Substitutions in a minibinder for a Corynebacterium N-acetyltransferase

Target sequence: MTMLIRLALASDAPALARIRNWAAEESTALFDNTPVTVANRTRWLAEEPVVFVADVDGEVIGYASYGPFRVLTGYRHTVENSVYVLPGNQGAGIGTGLLQTLIAHAEANPDVHRMVVWIESTNEASLALHRRHGFEEKGRLTEVGYKCGRWLDVTILERAC

Starting binder sequence: MRRFFDFLDSDELKRYAEEAKKNGDVFRFTARDDDGESEYEIRFERDENGRVIGYRLTRRPLR

Predicted starting complex, target first:
Amino acid sequence: MTMLIRLALASDAPALARIRNWAAEESTALFDNTPVTVANRTRWLAEEPVVFVADVDGEVIGYASYGPFRVLTGYRHTVENSVYVLPGNQGAGIGTGLLQTLIAHAEANPDVHRMVVWIESTNEASLALHRRHGFEEKGRLTEVGYKCGRWLDVTILERAC
Amino acid sequence: MRRFFDFLDSDELKRYAEEAKKNGDVFRFTARDDDGESEYEIRFERDENGRVIGYRLTRRPLR
Repeated sequence: MTMLIRLALASDAPALARIRNWAAEESTALFDNTPVTVANRTRWLAEEPVVFVADVDGEVIGYASYGPFRVLTGYRHTVENSVYVLPGNQGAGIGTGLLQTLIAHAEANPDVHRMVVWIESTNEASLALHRRHGFEEKGRLTEVGYKCGRWLDVTILERAC
Repeated sequence: MRRFFDFLDSDELKRYAEEAKKNGDVFRFTARDDDGESEYEIRFERDENGRVIGYRLTRRPLR
């Protein structure tokens, strides 16, 4: 068995779309119900975002990325991250490999000062993952999301870079 | 029970990357996991500034 953690390539766009669409359509991990096309992810990759993929035995089954926290220039040194792993592969340490590598990249990036994450508050696996990697809870927003027929809280965590 | 990725916390990854420099960016070890003992190999990838930008982890169960 071989796991490869690497920067995303343009050829990963189909897998990135598939994973994001799973998150959008079949989970509360992303508060967006609108699927994206392969072309959408191709355009995203052409903007050269920081994206790492987890390739397990030739199949991309997860990714992690970071990008701008907010558009106003005073926030330019703060990034937000996302980590997604397809079902059936969670709990195998793939999220750990993705997040560790993403953080190491951010720590080496002189433009990045802080990393923030927004996690649906019942997602105990993601909360635990981020806490193990130095993220501290800074707030909870009550019922700001609506998905899967219910109101959803968001927990906000951050760490230094 | 320890998973094959448990050794990948941030401090361990940095240490292994430094040690791998002495062996062509490869670090090898044996460890016990849920299926018994396995042989692990980590091959690091670096950019032009020497920064680690990825790795390949291979696990081979021992018989």

All structures and changes in binding described here are computed by a model, and none is measured.

1. The starting binder, our first incumbent, has no reliably modelled pose. What follows from changing its F to E at loop position 5 and L to E at position 57, in its third strand? The design is predicted to bind worse. Its placement remains uncertain, so contacts cannot explain the result.

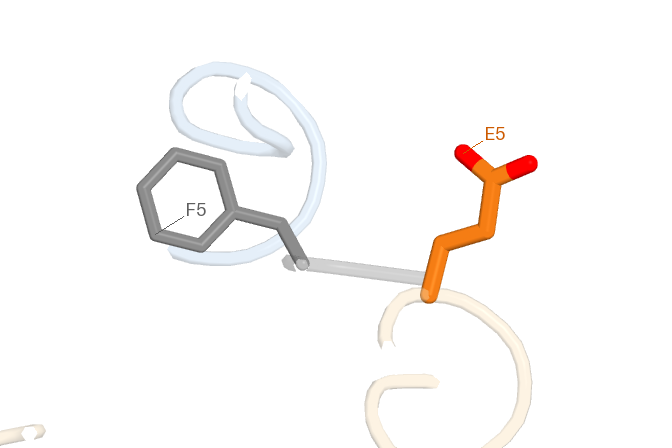
The binder's F to E at position 5 is shown with the old binder overlaid on the new pose, old side chain gray and new orange, with no target residue (blue in these close-ups) near enough to draw. Dashes in these pictures mark polar contacts in a single prediction; the text counts only contacts that most of the models share.

2. With contacts still uncertain, how does S to G at position 10, in the binder's first helix, fare? Predicted affinity rises, and this design becomes the incumbent. A pose emerges with G10 grazing the target's Q100 and H133. Glycine may let the backbone settle near these helical residues, though the uncertain starting pose limits the comparison.

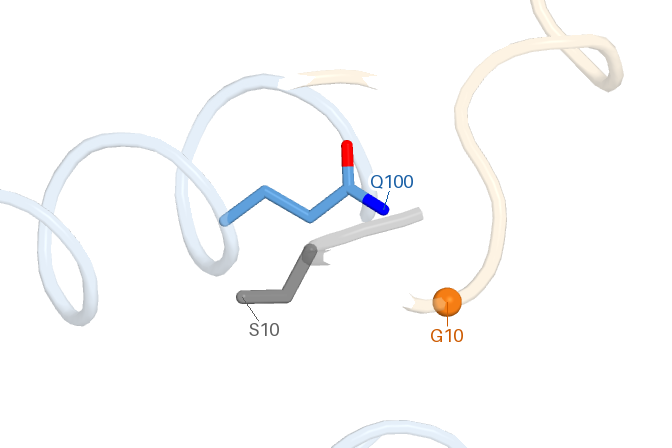
S to G at position 10 appears near target Q100, with the old binder overlaid on the new pose.

3. R56, in the binder's third strand, lies against target strand residues T2 and L4. What does R to Y at position 56 do? It is predicted to be damaging, and the pose becomes unreliable again. Arginine's long, flexible chain may fit across this strand where a rigid ring cannot.

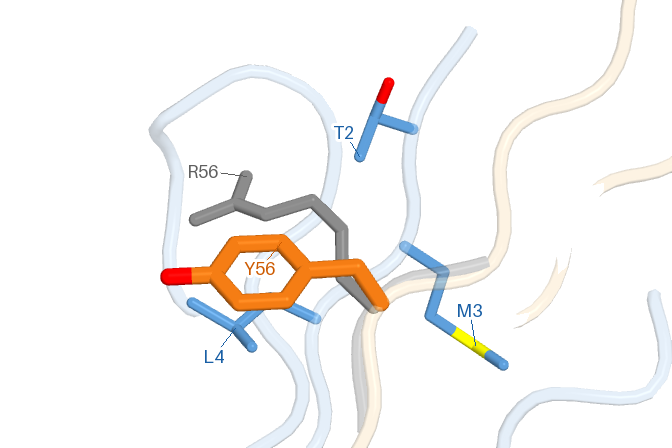
R to Y at position 56 is shown with target T2, M3 and L4.

4. Binder M1 has no steady partner, while F5 rests against the target's M1, M3, A92 and G93 and shares a backbone hydrogen bond with A92. What about M to L at position 1 with F to H at position 5? The pair is predicted to be tolerated, leaving the incumbent in place. Binder L1 brushes target N89, H5 only skims A92, and R3 loses its hydrogen bond to the target's G91 backbone. Binder F4 now meets target T2 and M3, perhaps compensating.

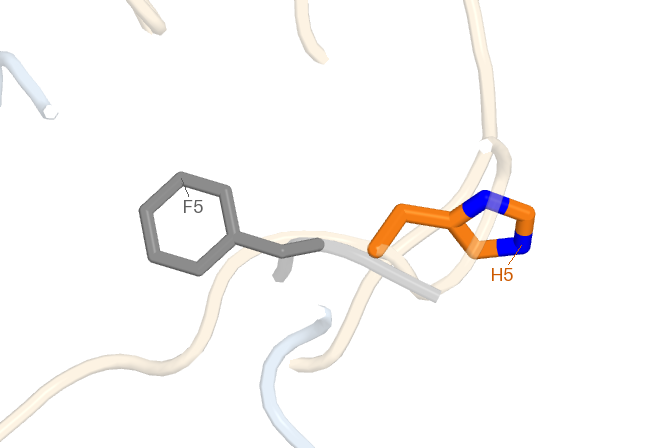
F to H at position 5 is shown with the old binder overlaid on the new pose and no target residue near enough to draw.

5. Does M to S at position 1, at the binder's unengaged tip, matter? Predicted affinity is about unchanged, and the incumbent stays. Serine finds no lasting partner either. Binder R3 again loses its bond to target G91, suggesting that bond contributes little.

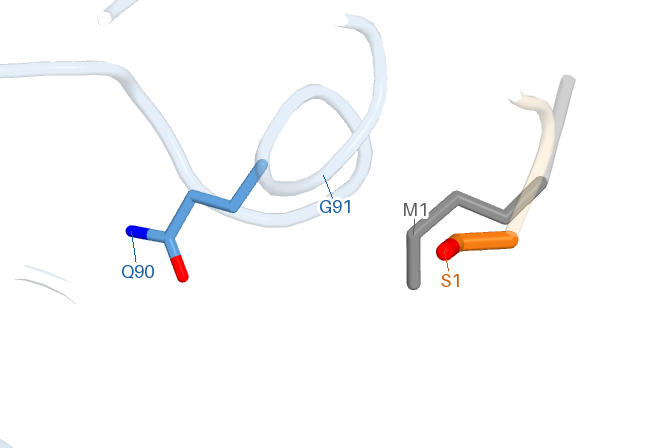
M to S at position 1 is shown with target Q90 and G91.

6. Y55, in the binder's third strand, sits against target M3 and I5 and pairs with the I5 backbone. What comes of Y to F at position 55? The design is expected to be a stronger binder and takes over as incumbent. F55 keeps those contacts and adds target G97, while binder L57 settles against M3 and R3 loses its bond to G91. Without the hydroxyl, the ring probably suits this nonpolar patch between strand and helix better.

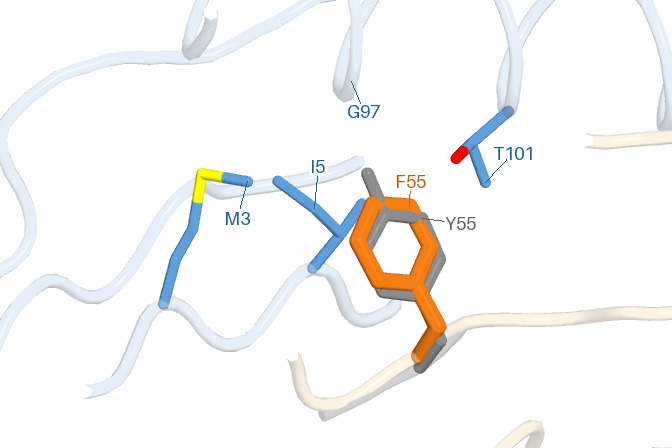
Y to F at position 55 is shown with target M3, I5, G97 and T101.

7. Binder M1 now leans on target N89, and F55 on M3, I5 and G97. How do M to L at position 1 and F to V at position 55 fare together? Predicted affinity falls sharply, and no dependable pose remains. Valine, too short to replace the ring, is the likelier cause, since leucine at position 1 appeared in the tolerated design 4, but neither substitution is isolated.

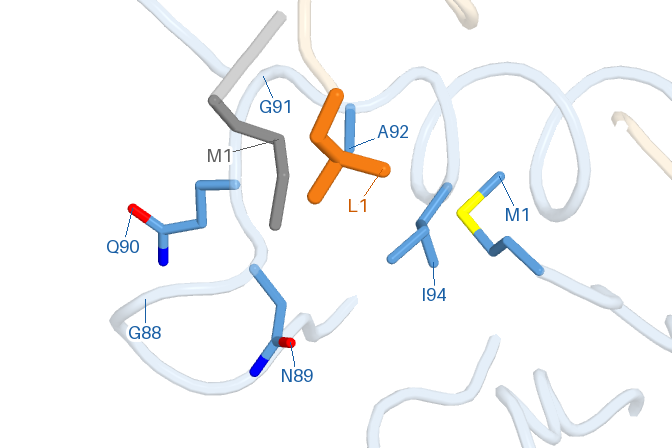
M to L at position 1 is overlaid on the earlier pose, with target M1, N89 and neighbouring loop residues.

8. Binder loop residue D9 grazes target T96, Q100 and H133, and the G10 backbone hydrogen-bonds to Q100. What of D to T at position 9 with G to N at position 10? This design is predicted to bind better and becomes the incumbent. T9 only brushes T96, while N10 lies against H133 and bonds to the target's R132 backbone. Binder T58 gains a hydrogen bond to target T2, though K14 loses a salt bridge to target E107 and L57 its packing against M3. Either the new polar contacts or the removed charge could be responsible.

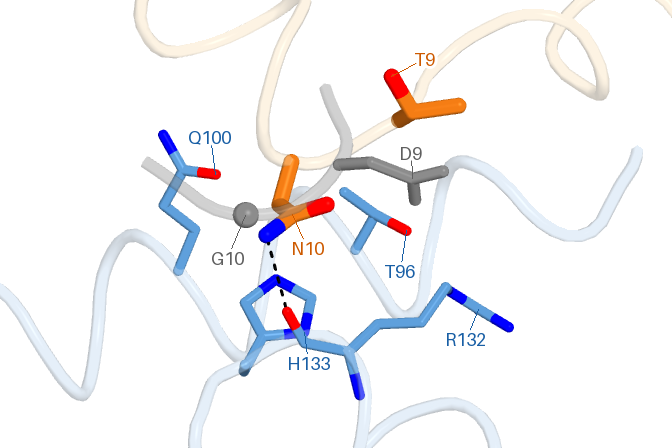
D to T at position 9 and G to N at position 10 are shown with target T96, Q100, R132 and H133.

9. E45, in the binder's second strand, makes no lasting target contact. What is the effect of E to F at position 45? The design is expected to be a weaker binder. F45 reaches target L4 and the K14 salt bridge returns, but binder N10 and T58 lose their bonds to R132 and T2. The added ring may shift the binder at the expense of existing contacts.

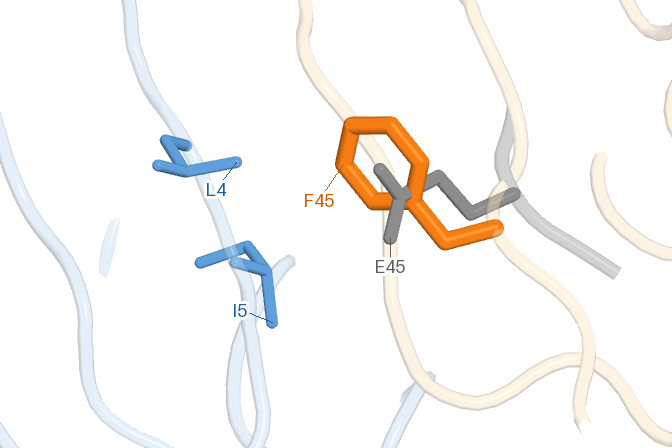
E to F at position 45 is shown with target L4 and I5.

10. Binder F4 rests on target M1, while R43, in the second strand, has no steady partner. What happens with F to P at position 4 and R to E at position 43? Predicted affinity falls. P4 still meets M1 and E43 stays unengaged; binder I53 gains target L7, but T58 loses its bond to T2. A stiffened loop or the reversed charge could be the cause.

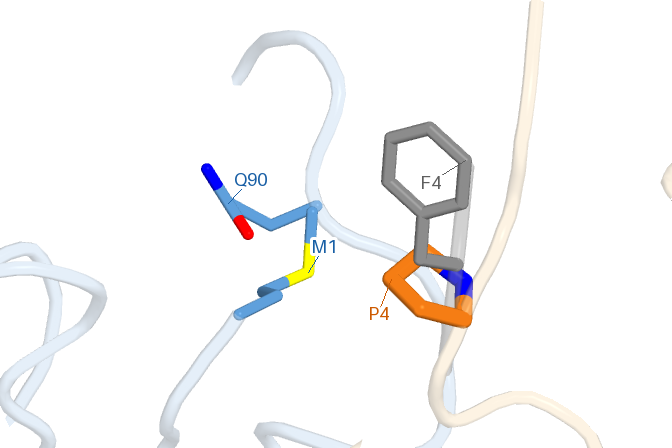
F to P at position 4 is shown with target M1 and Q90.

11. In the binder's third strand, I53 lightly touches target I5, R6, L7, F52 and T101, and L57 pairs with the M3 backbone. How do I to L at position 53 and L to A at position 57 fare? The design is predicted to bind far worse. L53 adds a faint contact with target H105, and A57 keeps the pairing. Binder F5 gains target A92 and I94, while N10 loses R132 and H133. These shifts do not reveal which substitution is responsible.

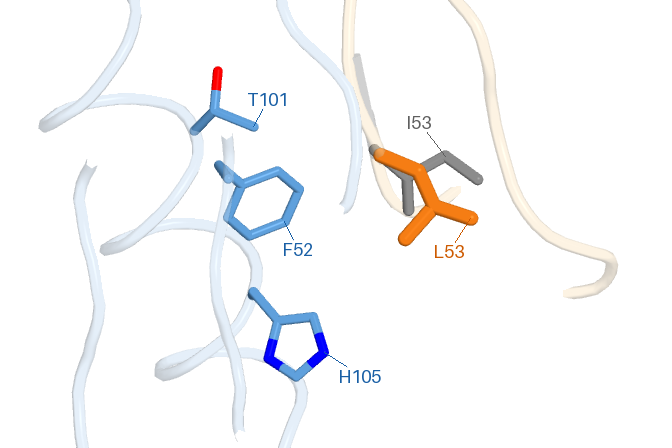
I to L at position 53 is shown with target F52, T101 and H105.

12. Binder D6 skims the target loop from Q90 to G93, and N10 engages R132 and H133. What results from D to S at position 6 with N to G at position 10? The pair is predicted to be advantageous and is carried into a new incumbent. S6 and G10 touch the target only lightly, but binder L13 now rests on target T96, and I53 on L7. Smaller residues may allow a closer approach, although the credit cannot be divided.

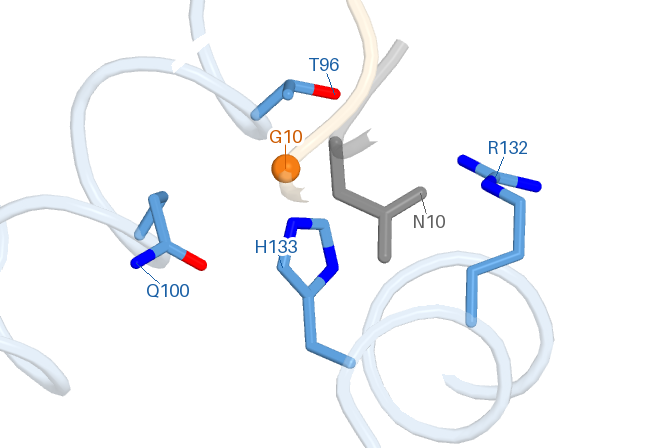
N to G at position 10 is shown with target T96, Q100, R132 and H133.

13. Binder F5 lies against target M1 and M3, and G10 grazes T96, Q100 and H133. What about F to L at position 5 with G to S at position 10? Predicted affinity falls steeply. L5 meets M3 and G93 and bonds to the A92 backbone, and S10 hydrogen-bonds to H133, but binder L13 leaves T96 and T58 loses its bond to T2. Serine also did worse than glycine in the comparison of design 2, making it a suspect, though not an isolated one.

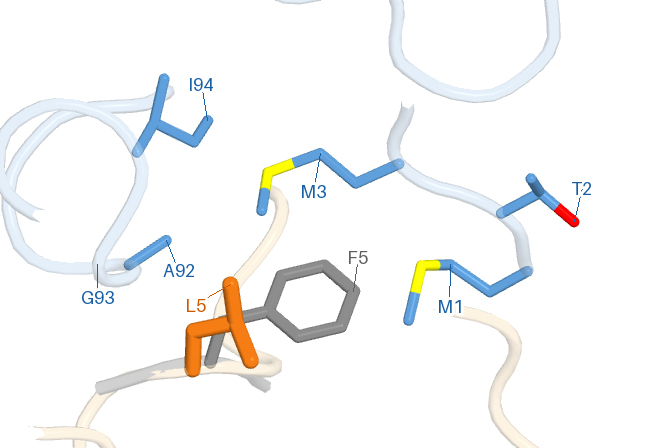
F to L at position 5 is shown with target M1, T2, M3, A92, G93 and I94.

14. Binder R3 brushes target G91 and A92, and L57 pairs with the M3 backbone. What do R to K at position 3 and L to A at position 57 do together? A much weaker binder is expected. K3 brushes A92 and the pairing survives. Binder F4 gains target T2 and M3 and G10 bonds to Q100, but F5, L13 and K14 lose their packing against M1, T96 and Q100, respectively. The alanine shared with design 11 draws suspicion.

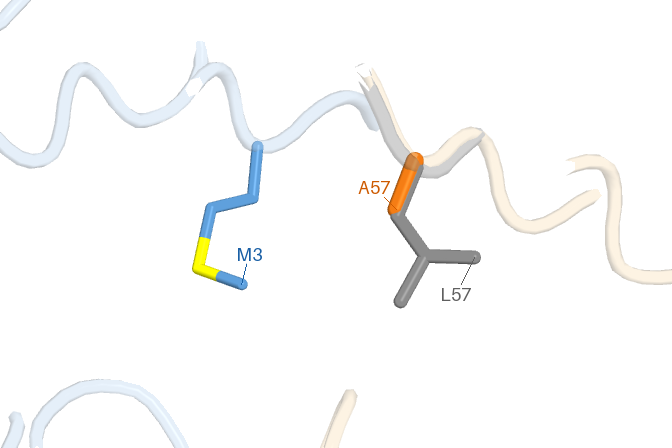
L to A at position 57 is shown with target M3.

15. What does R to K at position 3 do alone, beside target G91 and A92? It is predicted to be tolerated, and the incumbent stands. K3 rests against A92, so this loop seems to accept either long, positive side chain.

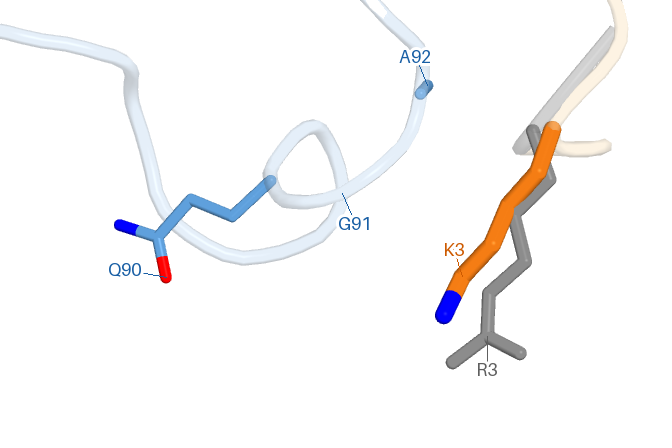
R to K at position 3 is shown with target Q90, G91 and A92.

16. And L to A at position 57 alone, opposite the target's M3 backbone? It is predicted to be severely damaging, enough to account for designs 11 and 14. The pairing persists, yet binder L13 and K14 lose their helix packing and T58 its bond to T2. Binder L8 meets T96 instead, and the G10 and L13 backbones bond to Q100. Since leucine's steady target contact is through its backbone, its side chain may support the binder's own fold and so position the helix.

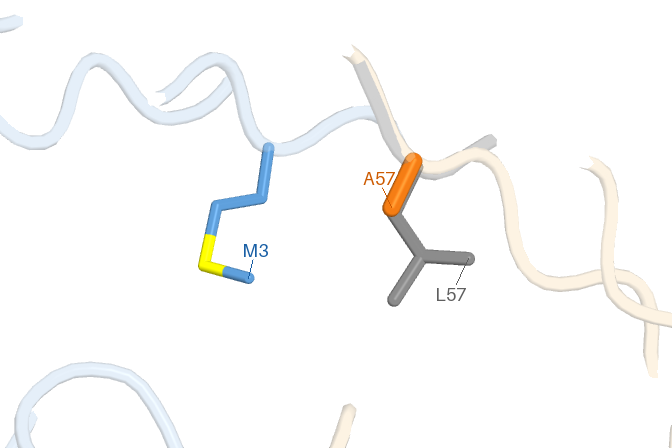
L to A at position 57 is shown beside target M3.

17. Binder R3 skims target G91 and A92, and I53 rests on L7. How does R to K at position 3 fare with I to L at position 53? Predicted affinity holds about level, so the incumbent remains. K3 lies against G91 and A92, while L53 only grazes L7 and neighbours such as F52 and H105. This largely nonpolar patch apparently accepts either isomer.

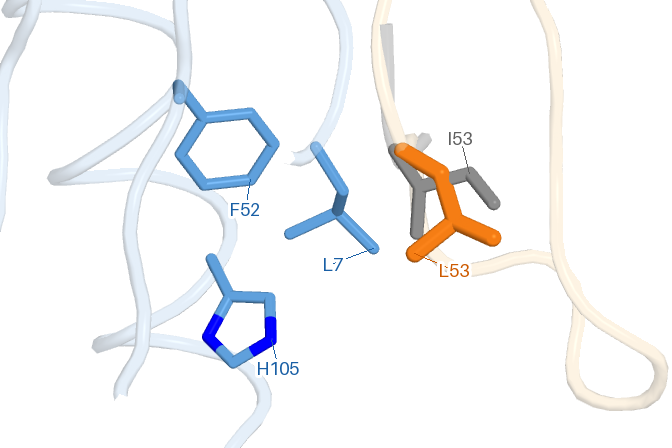
I to L at position 53 is shown with target L7, F52 and H105.

18. Binder loop residue R51 leans on target A108, and L57 pairs with M3. What follows from R to V at position 51 with L to A at position 57? The design is predicted to bind much worse. Both contacts persist, but binder F5, L13 and K14 lose packing as in design 14, despite gains that include a salt bridge from K14 to target E107. Alanine alone could explain this, leaving valine's effect unknown.

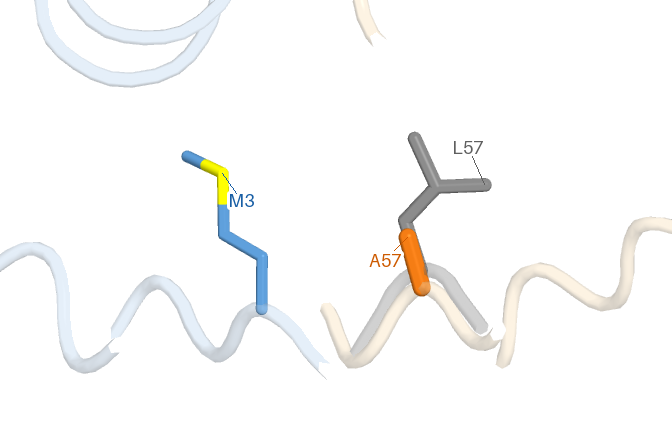
L to A at position 57 appears with target M3.

19. R59, in the binder's third strand, shares a backbone hydrogen bond with target M1. What does R to A at position 59 do? Predicted affinity falls. The bond remains, but binder L13 slips off target T96. The contacts do not explain how this distant side chain matters.

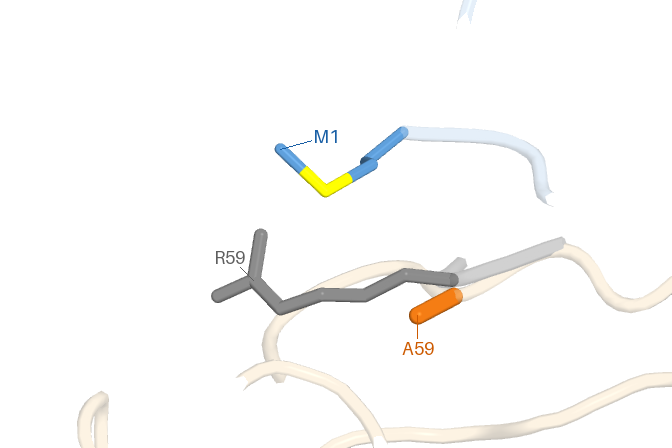
R to A at position 59 is shown with target M1.

The best overall is design 12, which has a confidently modelled interface and is predicted to bind far better than the start. It carries D to S at position 6, D to T at position 9, S to G at position 10 and Y to F at position 55.

Final binder sequence: MRRFFSFLTGDELKRYAEEAKKNGDVFRFTARDDDGESEYEIRFERDENGRVIGFRLTRRPLR

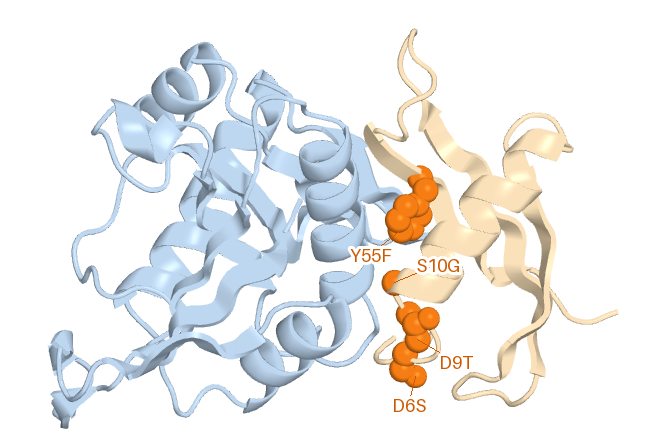
The final complex is shown with the target pale blue, the binder pale orange and side chains that differ from the start as orange spheres.

The predictions favor a binder that lays a strand along the target's first residues, with the backbones of binder F55, L57 and R59 bonded to target I5, M3 and M1. Position 55 does best with a plain aromatic ring against target M3, I5 and G97. Arginine suits position 56, across T2 and L4, and T58 supplies a hydrogen bond to T2. Leucine at 57 and arginine at 59 are worth keeping even though their steady contacts use the backbone.

Around that strand, binder F4 and F5 cover target M1, F5 also meets M3, and R51 reaches A108. Position 53 appears to take isoleucine or leucine near L7. Binder L13 and K14 rest against the target helix at T96 and Q100, with glycine favored over serine at position 10. Small uncharged residues at 6 and 9 accompany predicted gains, though neither is tested alone, and positions 1 and 3 appear permissive.

The predictions argue most strongly against alanine at 57, and also against tyrosine at 56, alanine at 59, phenylalanine at 45 and probably valine at 55. An added hydrogen bond or salt bridge is no guarantee of a predicted gain, especially when existing packing is lost.